Scientist: How does a small binder grip a site that mixes exposed hydrophobic side chains with charged ones and open loops? The target is a bacterial formyl transferase N-terminal domain-containing protein.

Its sequence is: MKTLLLVGDDKIGRRLIARLQGYEDLQIVLDHSTNLKKVWRLLKKRSISPRLLLKMIWAEYRRPDFQVPGCQAIANNGKLLEIINQQQIGRVYLFRAGLIISPLVIRTGISVLNIHCARIPEYGGLGVVARALKDGAYDQEATMHQVTSRIDEGPVMAVEPYRLDPACSYRENEDRAYDAGIRLLQRELS

The starting binder, our first reference, is: SDGEALAASYGNKDLFNKIVFIIRHGTDDELKQDFKDLFEEYGLDDVSEDLLDEIVKAALEVR

Computed backbone of the complex, before any changes:
């Protein structure tokens, strides 16, 4: 079965790409759907806190970079559909992707699975590592779930446990969460 | 996903680098004006005083 990974274009995404080198029938595509004005709206509405955004920026700055092969990038569902049809993709995985999958993609009948690096439903949405740390909810799991019309609410297919440590930095805890998501995806692809 | 917010900032490398520069090197009492000037440069208007104060507080915490 031909598989597509739609992955966020940052250092965590590149970590996943590096670990997936050598998989046959896997096409990796970068998600470029999110833009600066969208993030600005989220900040003004406090849908993401400025504190969390700066922590994520600082964590990204501090994180080691990875050299990986160049990948095609897409910004919208139309381009995703083109690849699905041209390459006869039967399954899509989402990892740190910002693209909201349209009903047109779902109606193709392919399997679309998202990796959300926290427990669902308790830790759906944004800022999951920071919220889990604040709540003292250190026993966590990365979650693979089917994508439906409701964000982070489709059936759970697989999980990968991890533990947060309040003595570690935000960056180290974010790495723990997303490394669990990477292990989960590697397990599902093997 | 949380990567969504970071991806927009990281996709604009000049903005990302300038934010990091201000966090690393900004003088404490100049941070608010530094961020305000940066946001205006990138067309990010209508920034409230409360939002700027939160951003400055976060910058002081992470550096």
């Amino acid at each position: 079965m031909k598989t597509l990974l739609l992955v966020g274009d940052d250092k965590i995404g590149r970590r996943l790409i590096a670990r997936l080198q050598g998989y046959e029938d896997l096409q990796i595509v970068l998600d470029h759907s999110t833009n600066l004005k969208k993030v600005w709206r989220l900040l003004k509405k406090r849908s993401i806190s400025p504190r969390l955004l700066l922590k994520m920026i600082w964590a990204e700055y501090r994180r080691p970079d990875f050299q990986v092969p160049g990948c095609q990038a897409i910004a919208n569902n139309g381009k995703l559909l083109e690849i699905i049809n041209q390459q006869q993709i039967g399954r899509v995985y989402l990892f740190r992707a910002g693209l909201i999958i349209s009903p047109l993609v779902i109606r193709t009948g392919i399997s679309v699975l998202n990796i959300h690096c926290a427990r669902i439903p308790e830790y759906g949405g944004l800022g999951v590592v920071a919220r889990a740390l604040k709540d003292g909810a250190y026993d966590q799991e990365a979650t693979m779930h089917q994508v439906t019309s409701r964000i982070d609410e489709g059936p759970v297919m697989a999980v990968e446990p991890y533990r947060l440590d309040p003595a570690c930095s935000y960056r180290e805890n974010e790495d723990r969460a997303y490394d669990a998501g990477i292990r989960l995806l590697q397990r599902e692809l093997s | 996903s949380d990567g969504e917010a970071l991806a927009a900032s990281y996709g604009n490398k000049d903005l990302f680098n300038k934010i990091v520069f201000i966090i690393r090197h900004g003088t404490d009492d100049e941070l608010k004006q530094d961020f305000k000037d940066l946001f205006e440069e990138y067309g990010l208007d209508d920034v409230s005083e409360d939002l700027l104060d939160e951003i400055v507080k976060a910058a002081l915490e992470v550096r």

Colleague: It has to cover the oily surface without stranding polar groups, here using an opening loop and three helices. The structures and effects on binding we discuss are a model's predictions, not measurements.

Scientist: What does phenylalanine in place of Ala59 do, in the binder's third helix?

Colleague: Computed binding goes down sharply. Alanine only grazes target Leu54. The ring packs against it, but binder Ala58 loses that leucine and binder Val62 loses target Lys55. The bulk probably unseats the helix.

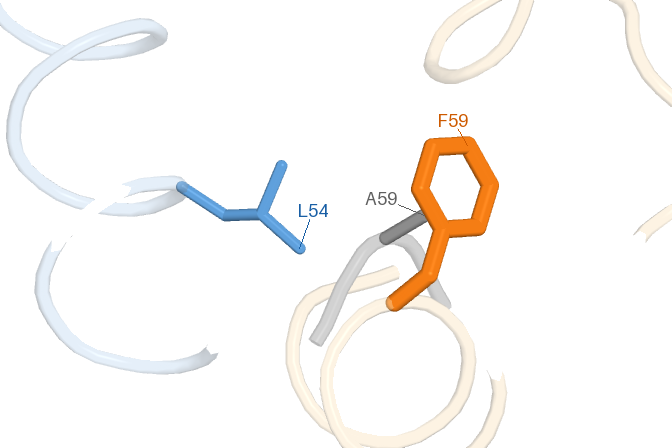
Phenylalanine in place of Ala59 near target Leu54, with the old side chain gray, the new one orange and target residues blue. These views use one predicted model apiece and draw its polar contacts as dashes; the discussion ignores those that don't recur across predictions.

Scientist: And tyrosine in place of Phe16, in the first helix?

Colleague: Computed binding holds about level. Phenylalanine lies against target Ile57, Glu60 and Tyr61, while tyrosine keeps only Ile57. The binder shifts, and new contacts elsewhere may compensate.

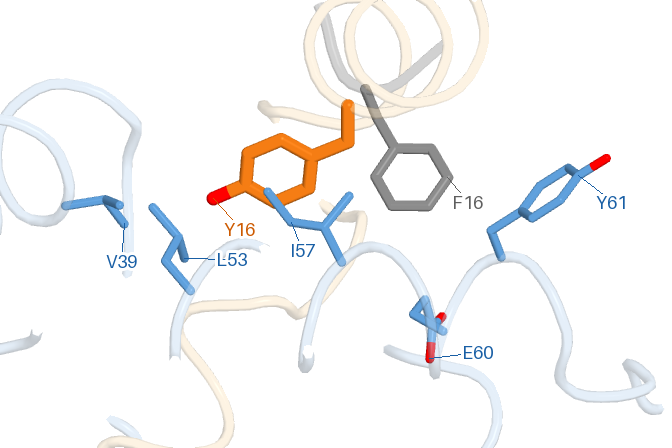
Tyrosine in place of Phe16, with target Ile57, Glu60 and Tyr61.

Scientist: What about aspartate in place of Glu61, in the third helix?

Colleague: It is computed to be neutral. The shorter acid gives up packing against target Arg51 but keeps the salt bridge, so charge seems to matter more than length.

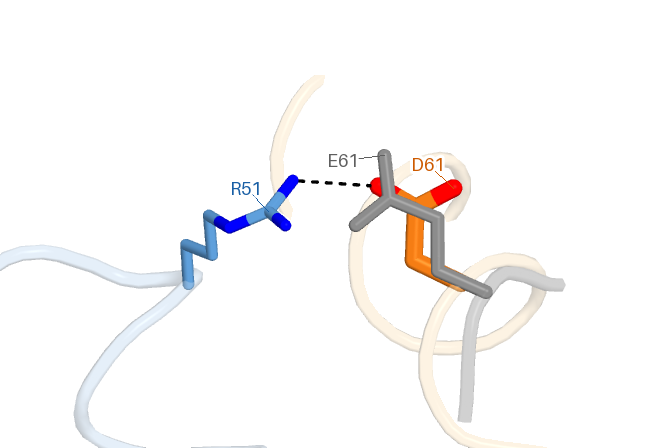
Aspartate in place of Glu61, beside target Arg51.

Scientist: In that same helix, glutamine in place of Leu51 and phenylalanine in place of Glu54?

Colleague: The pair is computed to be highly unfavorable, and the binder cannot be placed reliably. In the reference, the leucine nestles against target Trp40, Arg46 and Pro50, and the glutamate pairs with Arg46. Losing either the hydrophobic packing or the salt bridge could be responsible.

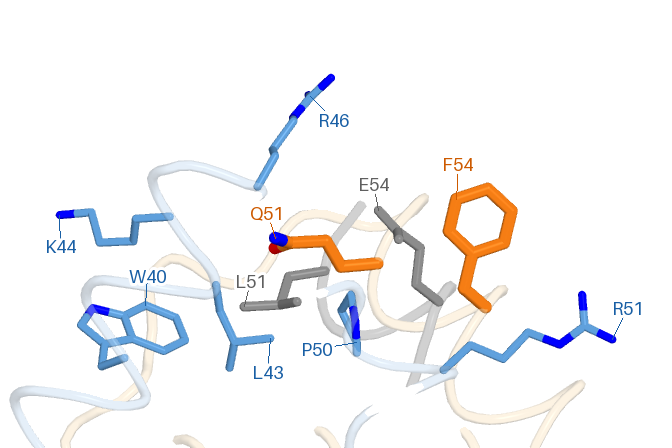
Glutamine in place of Leu51 and phenylalanine in place of Glu54, with target Trp40, Arg46 and Pro50.

Scientist: How about valine in place of Ala5, in the opening loop, with lysine in place of Arg24, in the first helix?

Colleague: Computed binding hardly moves. Valine fits against target Ile48 and Met56, which alanine only brushes. Lysine preserves arginine's packing on target Trp58 and Tyr61 and its hydrogen bond to Tyr61. Losses elsewhere in the loop may offset the added packing.

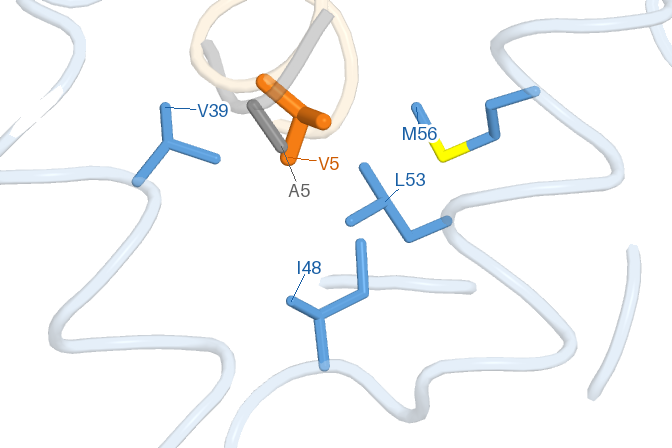
Valine in place of Ala5, with target Val39, Ile48, Leu53 and Met56.

Scientist: Tyrosine in place of Val20, in the first helix?

Colleague: That is computed to make little difference. Valine touches target Tyr61, and the ring also reaches Trp58 and Arg62, hydrogen bonding to the latter. But the binder shifts, bringing its Arg24 near that arginine's like charge and costing loop contacts, which perhaps cancels the gain.

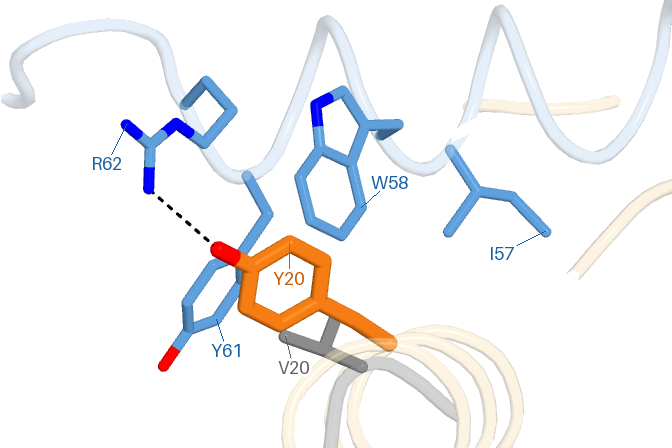
Tyrosine in place of Val20, with target Trp58, Tyr61 and Arg62.

Scientist: Suppose tyrosine in place of Phe16 comes with proline in place of Val47, in the loop before the third helix?

Colleague: Computed binding stays about the same. Tyrosine again keeps only target Ile57 as the binder shifts. Proline rests on target Trp40 as valine does, so either compact nonpolar residue seems to serve.

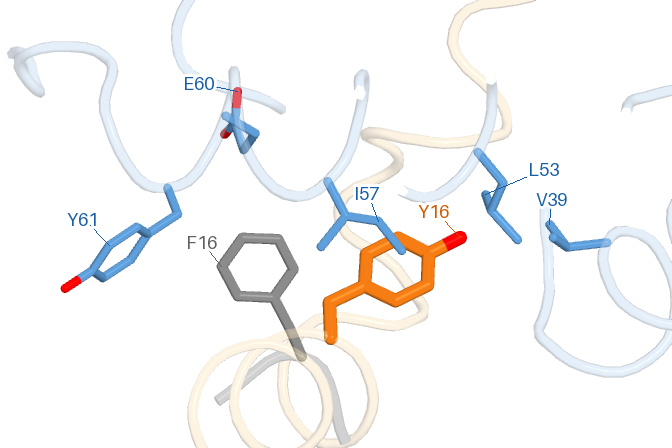
Tyrosine in place of Phe16, with target Val39, Leu53, Ile57, Glu60 and Tyr61.

Scientist: Back in the third helix, lysine in place of Glu54 and leucine in place of Ala59?

Colleague: Computed binding goes down steeply, with no trustworthy arrangement of the complex. Lysine would put a positive charge where glutamate pairs with target Arg46, and leucine adds bulk near target Leu54. Both are plausible causes, and this variant cannot separate them.

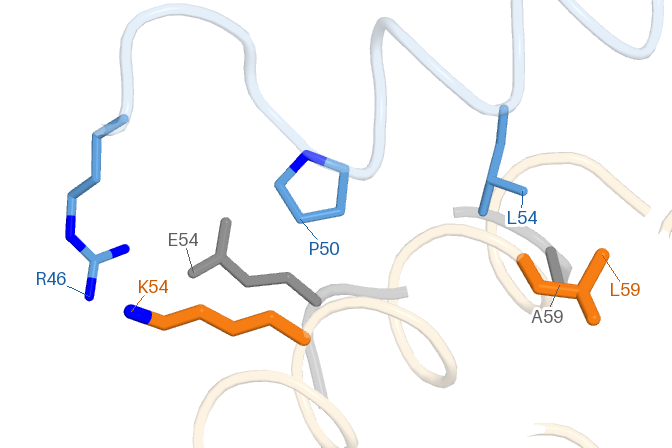
Lysine in place of Glu54 and leucine in place of Ala59, with target Arg46, Pro50 and Leu54.

Scientist: What happens with arginine in place of Asp46, in the loop before that helix?

Colleague: It is computed to be unfavorable. Aspartate only skims target Lys44, and arginine finds no lasting partner. The contacts explain little, though reversing a charge near lysine may introduce repulsion.

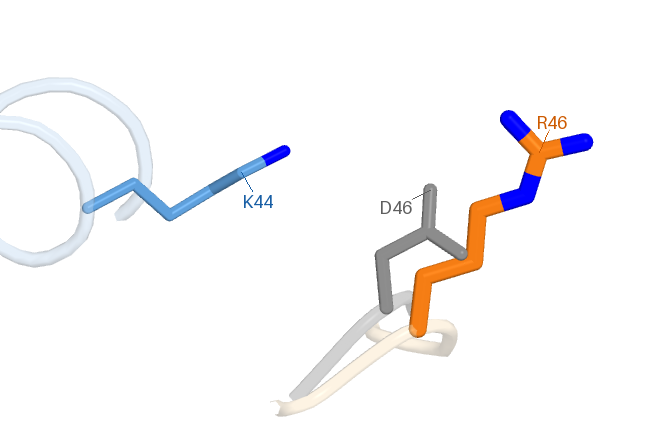
Arginine in place of Asp46, near target Lys44.

Scientist: In the opening loop, isoleucine in place of Glu4 with valine in place of Ala5?

Colleague: Computed binding goes up, and this variant becomes the reference. Isoleucine lies against target Thr34 and Gly98 as glutamate does, but has no charge to strip of water. Valine again reaches target Ile48 and Met56. Its earlier, neutral pairing hints that isoleucine matters, but neither edit appears alone.

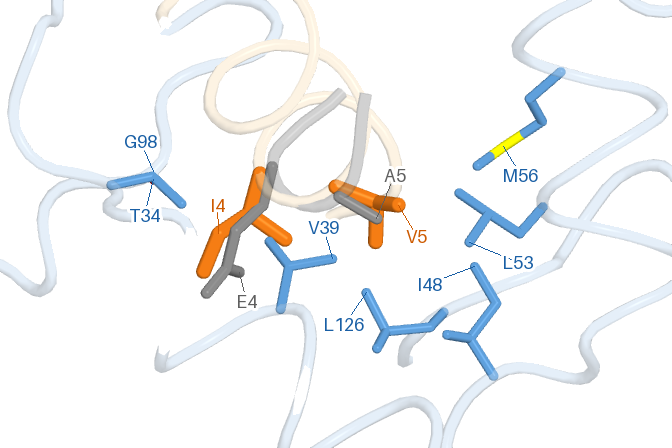
Isoleucine in place of Glu4 and valine in place of Ala5, with target Thr34, Ile48, Met56 and Gly98.

Scientist: From there, serine in place of Asp2, in that loop, and phenylalanine in place of Ala58, in the third helix?

Colleague: Together they are computed to be strongly unfavorable. Aspartate hydrogen bonds to the target backbone at Gly127 and Val128, whereas serine merely grazes target Met56 and Tyr178. The ring trades alanine's contact with target Arg51 for Lys55, while binder Ile23 loses target Leu54. A lost anchor, crowding or both may be to blame.

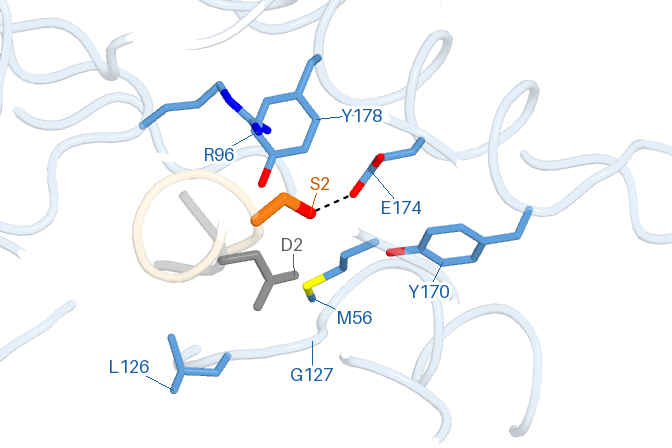
Serine in place of Asp2, with target Met56, Leu126, Gly127 and Tyr178.

Scientist: And aspartate in place of Ala58, by itself?

Colleague: Computed binding goes down a long way. Alanine sits against target Arg51 and Leu54. Aspartate hydrogen bonds to the Arg51 backbone and touches Pro50, but leaves Leu54, as does binder Ile23. This spot appears to suit a small nonpolar group.

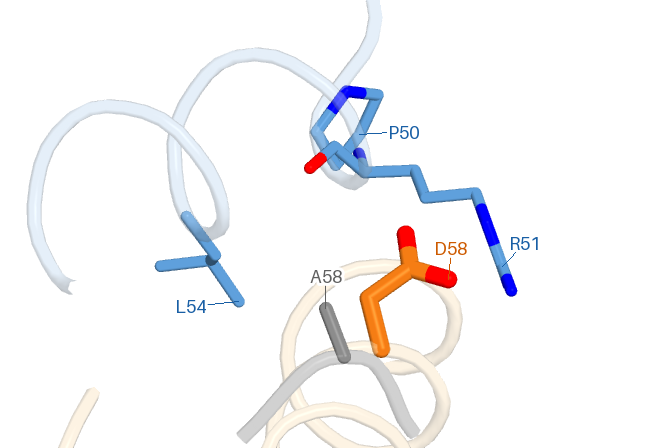
Aspartate in place of Ala58, with target Pro50, Arg51 and Leu54.

Scientist: What about leucine in place of Ala7, in the opening loop?

Colleague: Computed binding goes up, so leucine joins Ile4 and Val5 in the reference. Alanine has no consistent partner, while leucine reaches target Val39, probably shielding more oily surface from water. The loop also resettles: binder Ile4 gains a backbone hydrogen bond to target Thr34, though binder Asp2 loses its bond to target Val128.

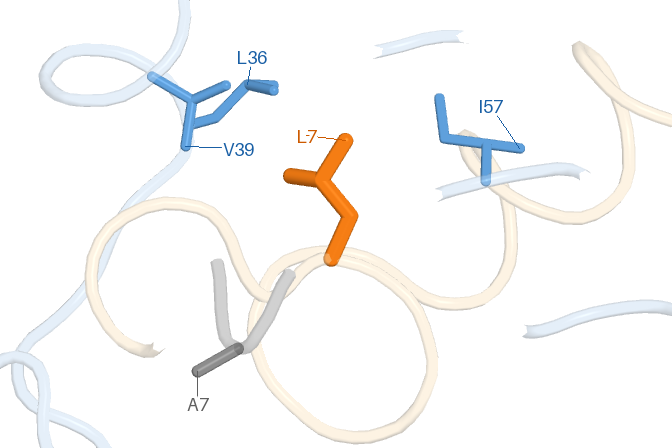
Leucine in place of Ala7, with target Leu36, Val39 and Ile57 and the old binder laid onto the new pose.

Scientist: Proline in place of Ser9, in the same loop, with proline in place of Val47?

Colleague: Computed binding is essentially unchanged. Serine's hydrogen bond to target Arg14 gives way to packing on target Asp10 and Glu60, apparently an even trade. Binder Pro47 keeps valine's contact with target Trp40.

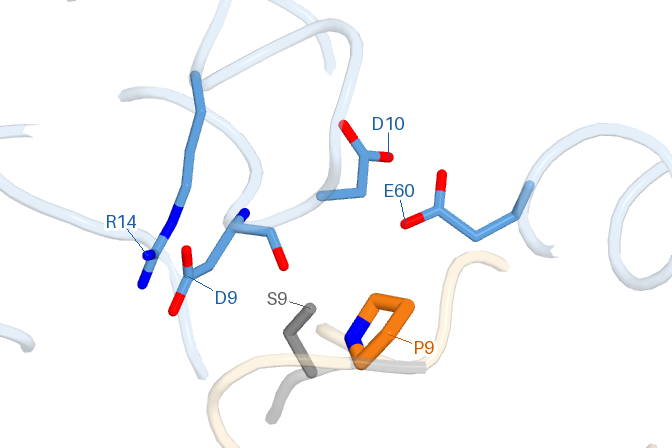
Proline in place of Ser9, with target Asp10, Arg14 and Glu60.

Scientist: And methionine in place of Val5, with tyrosine in place of Val62, in the third helix?

Colleague: That combination is computed to be unfavorable. Methionine keeps target Met56 but loses Ile48, and tyrosine keeps target Trp58 but loses Lys55. Binder Asp2 also drops its bond to target Gly127. Either larger side chain may fit less well than valine.

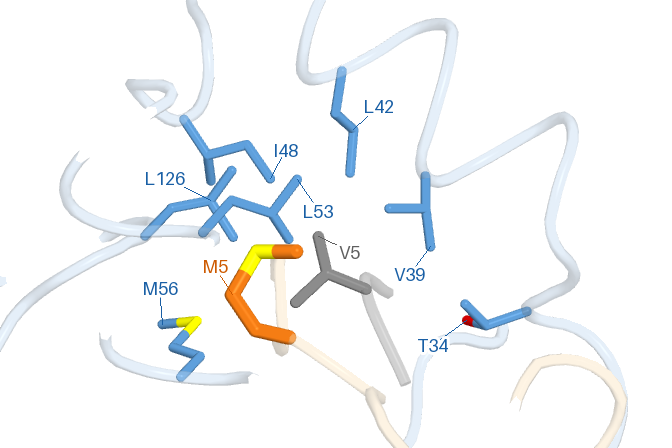
Methionine in place of Val5, with target Ile48, Leu53 and Met56.

Scientist: Which design comes out best overall?

Colleague: The one carrying Ile4, Val5 and Leu7, with a confidently modelled interface and computed binding above the start: SDGIVLLASYGNKDLFNKIVFIIRHGTDDELKQDFKDLFEEYGLDDVSEDLLDEIVKAALEVR

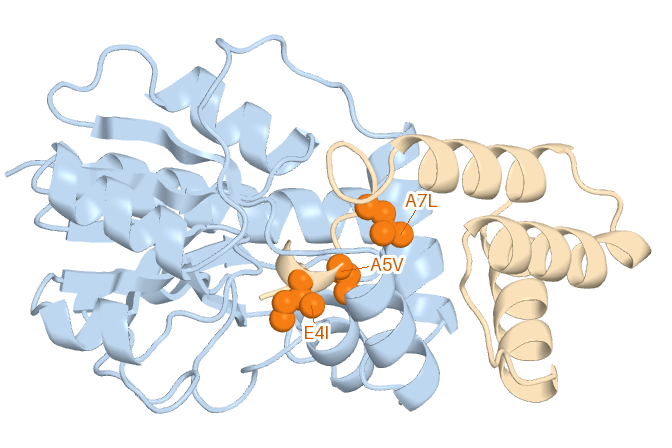
The final complex, with the target pale blue, the binder pale orange and side chains that differ from the start as orange spheres.

Scientist: So what does this target want from a binder?

Colleague: The predictions favor aliphatic side chains in the binder's opening loop: isoleucine at 4 by target Gly98, valine at 5 against Ile48 and Met56, and leucine at 7 on Val39. The best design also keeps an aromatic ring at 16 on target Ile57, Ile23 on target Leu54 and Trp58, Leu51 on target Trp40, and Val62 on target Trp58.

Acids look suitable at binder positions 54 and 61, facing target Arg46 and Arg51, and at 2, by the target Gly127 backbone, though the evidence for 2 and 54 comes from paired edits. Above all, the predictions favor keeping binder positions 58 and 59 small and nonpolar, and avoiding positive charge at 46 and probably 54.